# Side-chain changes in a minibinder against ribonuclease M5

The target was the 5S rRNA maturation endonuclease (ribonuclease M5) from Aquificota. Its site posed a problem of mixed chemistry: small nonpolar side chains lay among glutamates, basic residues and loop backbone. A binder had to cover the nonpolar surface without depriving the polar groups of partners.

Target sequence: MELSSLKEWLQKLKESSQKEGVYTLVEGKRDLNKLKELGVKNIYPIKGKRFYDILEDLENAHLVIILTDLDKQGEKMYKKLSFILEREGVPVEGRFREKLKEIGIKHIEDIPVRSEDVSKENNTLS

Starting binder, a 93-residue helical miniprotein: SSPALQAFYESMLAGLLEIIDRKERELAALRAAGVDDDFIREEVERQKRKIEQRLAIARPLVELVERGEGTARDRELAEMRREARARLERLGQ

Every structure and every effect on binding described here came from computation, not from experiment. Each mutant was compared with the working design, the best one up to that point.

## 1. A4K + G15V

The A4K + G15V mutant ranked far lower than the starting design and was discarded. In binder helix 1, Ala4 had rested against target Glu15, and Gly15 had grazed target Pro91. The mutant could not be placed reliably on the target. Either larger side chain may have crowded the interface.

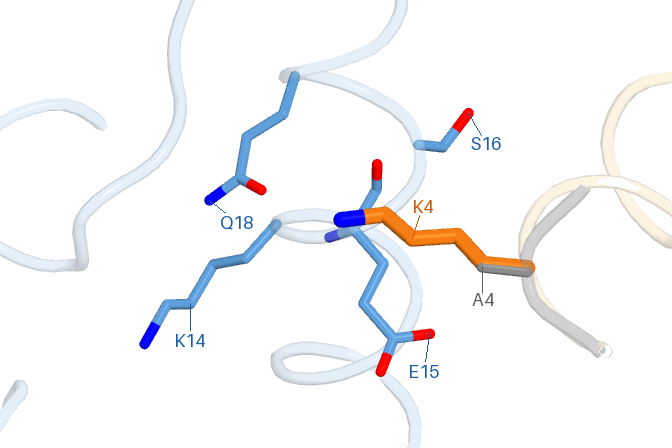
A4K overlaid on the earlier pose near target Lys14, Glu15 and Gln18, with the old side chain gray, the new one orange and target residues blue. In every panel, a dashed line is a polar contact in that particular model; the text follows the consensus of the predictions, so the two can differ.

## 2. R54T + I57S

Computed binding went down sharply with R54T + I57S. In binder helix 2, Arg54 had hydrogen-bonded to the backbone of target Glu59 and Ala61 and lain against Val90, while Ile57 had met target His62. No dependable binding mode emerged, possibly because the shorter side chains could not reach these loop residues.

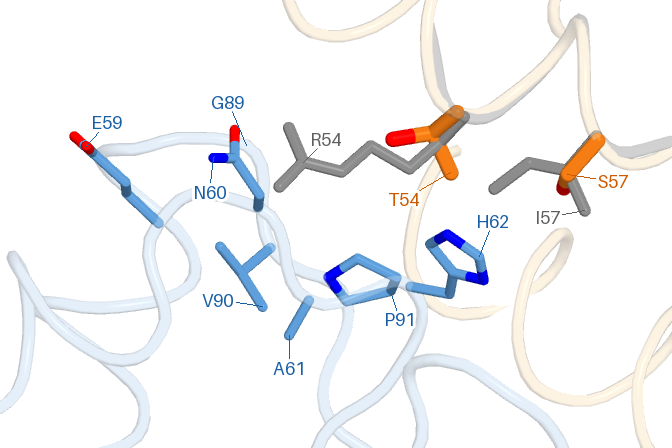
R54T + I57S overlaid on the earlier pose near target Glu59, Ala61, His62 and Val90.

## 3. E10N + R46D

E10N + R46D was predicted to impair binding severely. Binder Glu10 had formed a salt bridge with target Arg95, and binder Arg46 another with target Glu88. The mutant's placement was uncertain, but neither new residue had the charge to keep its bridge, and Asp46 may have repelled the target glutamate.

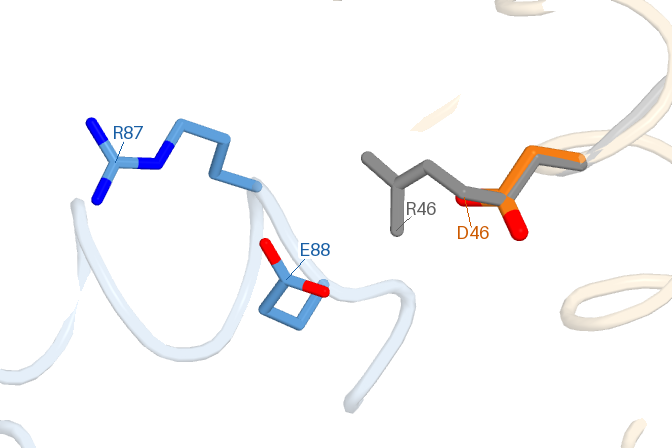
R46D overlaid on the earlier pose near target Arg87 and Glu88.

## 4. M12H + F39V

M12H + F39V came out far behind in the prediction. Binder Met12 had leaned on target Pro91, whereas binder Phe39 had made no lasting contact. The modelled complex was unreliable. Polar histidine may have suited the proline surface poorly, or valine may have destabilized helix 2.

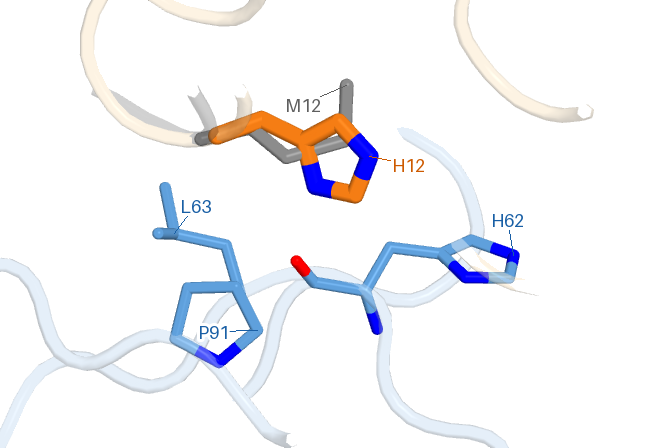
M12H with target His62, Leu63 and Pro91.

## 5. E26D + R85K

E26D + R85K ranked higher and became the working design. Shortening binder Glu26 removed a marginal contact with target Phe83, and position 85, in binder helix 3, had no steady contact before or after. Elsewhere, binder Lys23 settled against target Arg87 and hydrogen-bonded to its backbone. That indirect gain may have helped, but neither mutation could be credited alone.

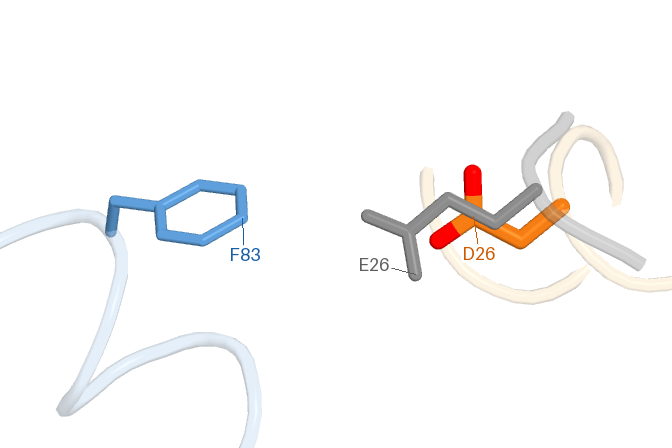
E26D with target Phe83.

## 6. R46Q + K50Y

With R46Q + K50Y, computed binding fell far below that of the new working design. Binder Arg46 had paired with target Glu88, which binder Lys50 had only brushed. The mutant found no well-defined position, perhaps because both positive charges near that carboxylate were gone or because tyrosine was too bulky.

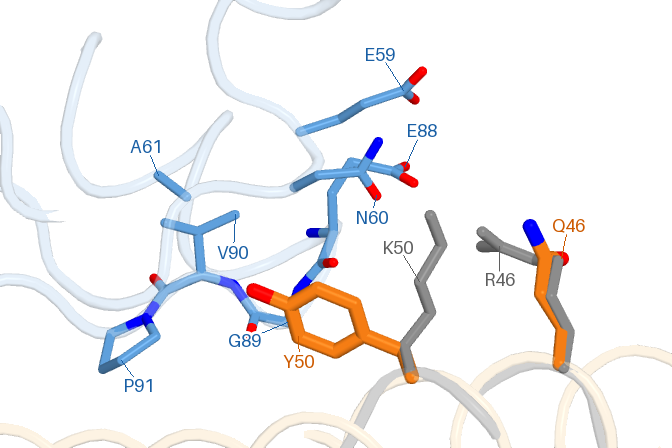
R46Q + K50Y overlaid on the earlier pose near target Glu59, Glu88 and Val90.

## 7. R22K

The single mutation R22K ranked far lower. Binder Arg22 had formed a salt bridge with target Glu86, and the lysine mutant could not be positioned with confidence. Positive charge alone therefore seemed insufficient. Arginine's longer reach and its flat guanidinium group, which can engage both carboxylate oxygens, probably mattered.

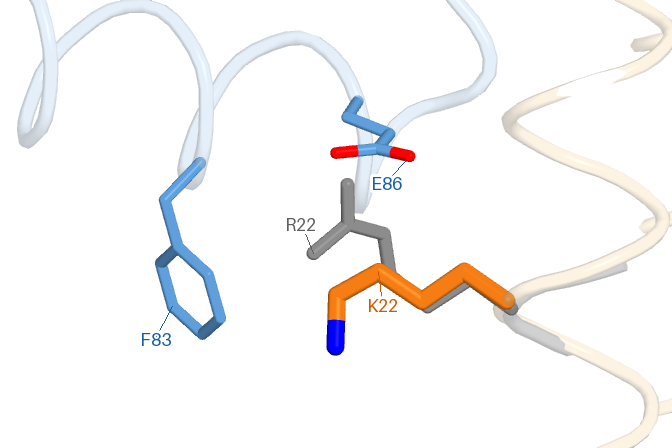
R22K with target Phe83 and Glu86.

## 8. M12H + R54K

M12H + R54K was predicted to impair binding greatly. Binder Met12 had lightly touched target His62, Leu63 and Pro91. Binder Arg54 had hydrogen-bonded to the backbone of target Glu59, Ala61 and Gly89, a span that lysine's single amino group would struggle to cover. However, the mutant gave no trustworthy complex, and M12H, also present in mutant 4, may have contributed.

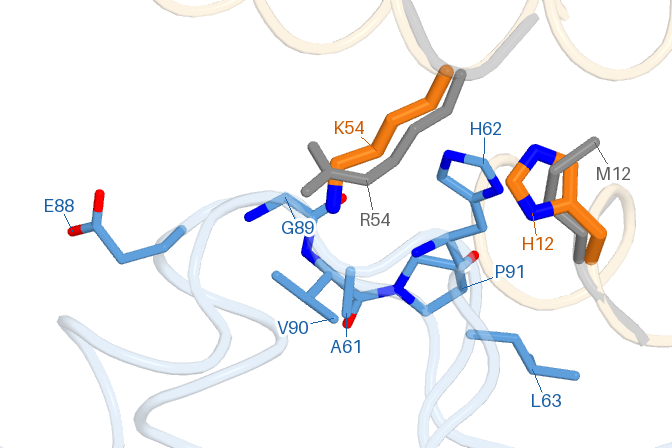
M12H + R54K overlaid on the earlier pose near target Ala61, His62, Gly89 and Pro91.

## 9. D26E + Q47F

D26E + Q47F came out ahead in the prediction and was carried forward, restoring the original Glu26. Binder Gln47 had skimmed target Arg87 and Gly89, but neither new residue held a steady contact, and binder Lys23 lost its interactions with target Arg87. The contacts did not explain the gain.

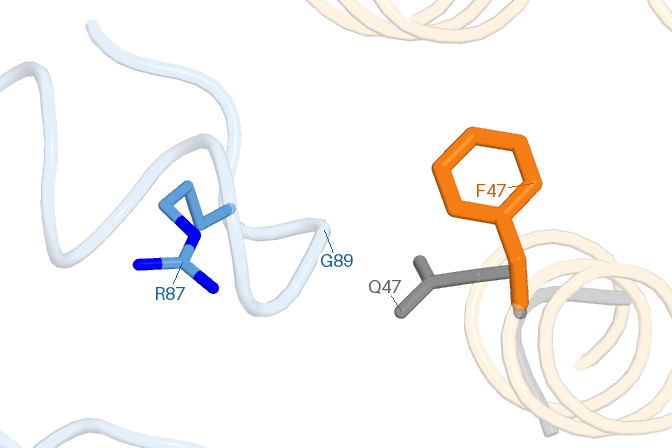
Q47F with target Arg87 and Gly89.

## 10. L5E + S11L

Computed binding dropped steeply with L5E + S11L. Binder Leu5 had lain along target Lys19, which Glu5 hardly reached despite its opposite charge. Binder Leu11 stayed against target Leu63 and Glu93 but lacked serine's hydrogen bond to Glu93. The lost packing, the lost hydroxyl or both could have been responsible.

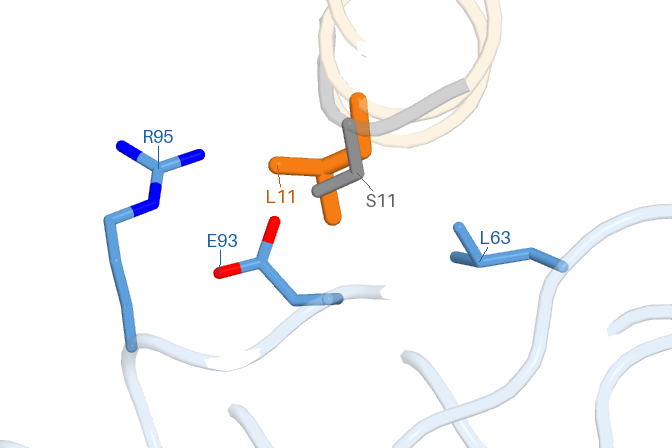
S11L with target Leu63, Glu93 and Arg95.

## 11. F8W + K50R

The F8W + K50R mutant ranked far lower. Binder Phe8 had nestled among target Lys19, Val22, His62 and Leu63, whereas tryptophan met only Lys19 and Val22. Binder Arg50 kept the salt bridge that Lys50 made with target Glu88 in the working design and added a hydrogen bond to the backbone of target Glu59. A poor fit of the larger ring was thus the likelier cause, though it was not isolated.

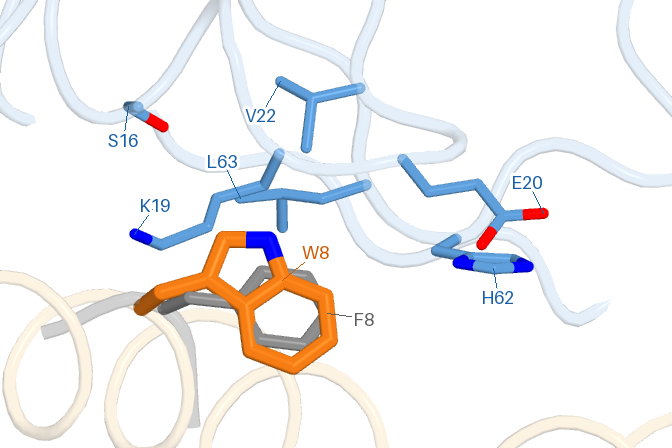
F8W with target Lys19, Val22, His62 and Leu63.

## 12. F8L + E10W

F8L + E10W finished far behind in the prediction. Binder Leu8 retained contact with target Lys19, Val22 and Leu63 but lost His62. Binder Trp10 lay against target Arg95 in place of the salt bridge. This mutant alone could not separate the two effects.

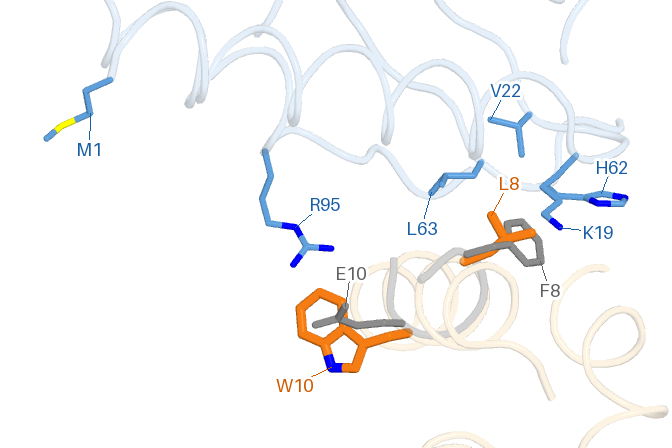
F8L + E10W with target Lys19, Val22, His62, Leu63 and Arg95.

## 13. E10W

E10W alone left computed binding about level and was not adopted. Packing of the indole ring against target Arg95 apparently compensated for the lost salt bridge. This pointed to F8L as the main liability in mutant 12, plausibly through the lost contact with target His62.

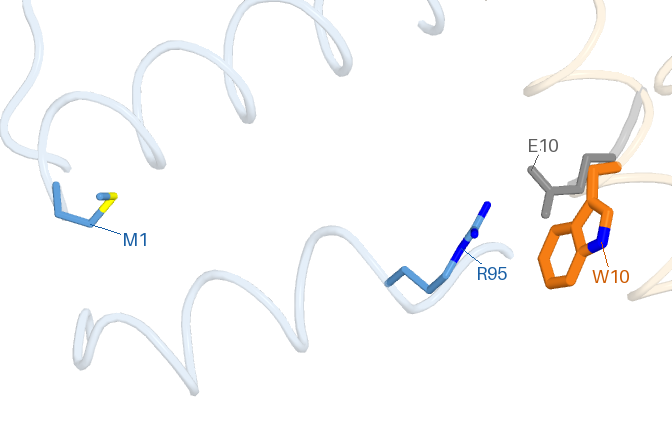
E10W with target Met1 and Arg95.

## 14. F8Y + I57T

F8Y + I57T ranked lower. Binder Tyr8 kept all of phenylalanine's partners, Thr57 still met target His62, and binder Arg54 gained contact with that histidine. No lost contact accounted for the decline, though burying either new hydroxyl may have carried a cost.

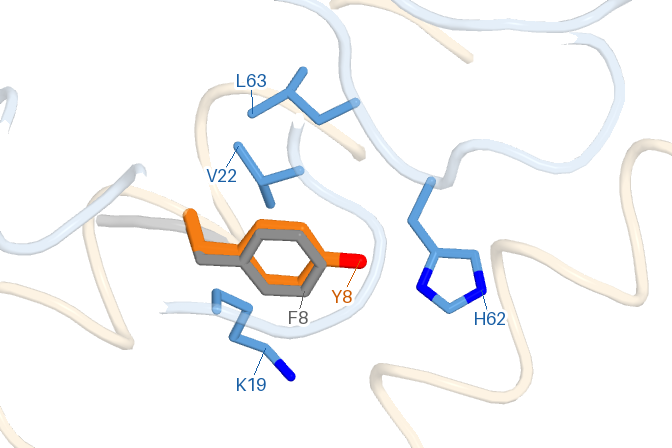
F8Y with target Lys19, Val22, His62 and Leu63.

## 15. I19G

I19G was predicted to impair binding strongly. Binder Ile19 had covered target Glu86, Gly89 and Pro91, whereas glycine only grazed Glu86. Binder Lys50 also lost its bridge to target Glu88, and binder Arg54 its packing against target Gly89, although binder Arg22 gained contact with target Phe83. Isoleucine probably both filled space and steadied neighbouring interactions, and glycine may also have loosened the helix.

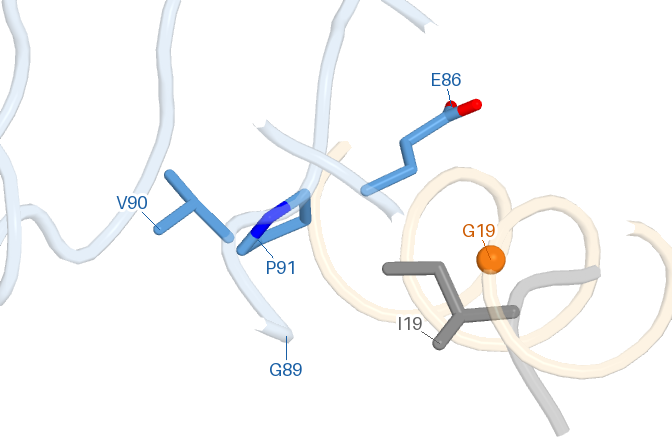
I19G with target Glu86, Gly89, Val90 and Pro91.

## 16. E18F

Computed binding went up with E18F, and the mutation was kept. Binder Glu18 had made no lasting contact in the working design, whereas Phe18 rested against target Glu86. The two glutamates had been close in the starting model, so the gain may have reflected relief of repulsion as well as new packing.

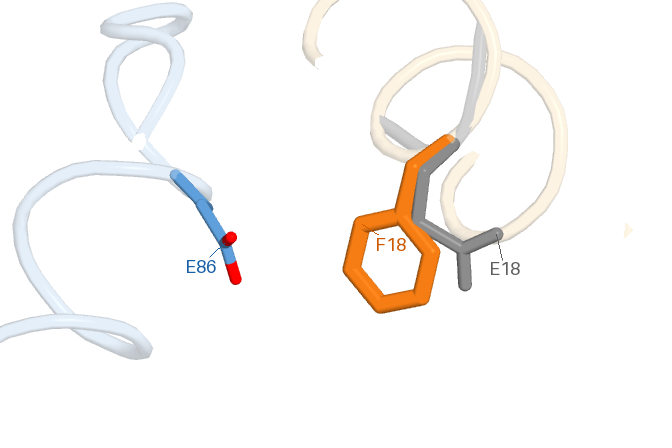
E18F with target Glu86.

## The final design and what the target favored

Mutant 16 was the best design overall. It carried E18F + Q47F + R85K relative to the start, ranked far higher than that design and had a confidently predicted interface.

Final sequence: SSPALQAFYESMLAGLLFIIDRKERELAALRAAGVDDDFIREEVERFKRKIEQRLAIARPLVELVERGEGTARDRELAEMRREAKARLERLGQ

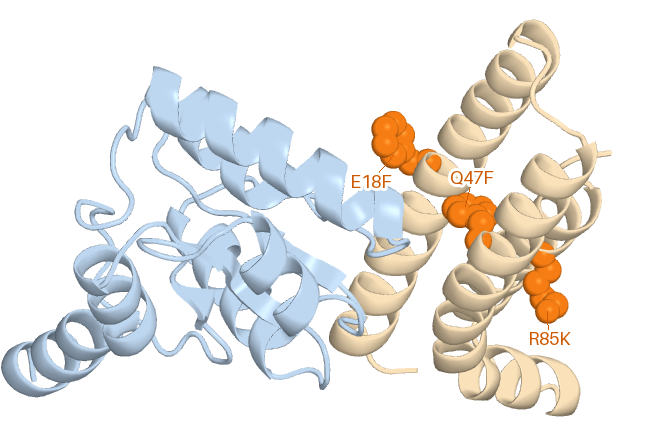
The final complex, with the target pale blue, the binder pale orange and side chains that differ from the start as orange spheres.

Binder helices 1 and 2 carried the interface. In helix 1, the predictions favored phenylalanine at position 8 for the patch around target Val22 and His62, and a small hydrogen-bonding residue at 11 for target Glu93. Around target Glu86, they favored phenylalanine over an acid at 18, a substantial nonpolar side chain at 19 and arginine at 22. Position 10, facing target Arg95, accepted glutamate or tryptophan.

In helix 2, they favored positive charge near target Glu88, supplied in the final interface by Lys50, along with arginine at 54 for the target's loop backbone and isoleucine at 57 against target His62. These preferences, like that at position 11, rested on paired mutations and were less certain.

The predictions argued against exchanging Arg22 for lysine, removing the side chain of Ile19 or resizing Phe8. More tentatively, they disfavored added bulk at binder positions 4 and 15 and polar replacements for Leu5 and Met12.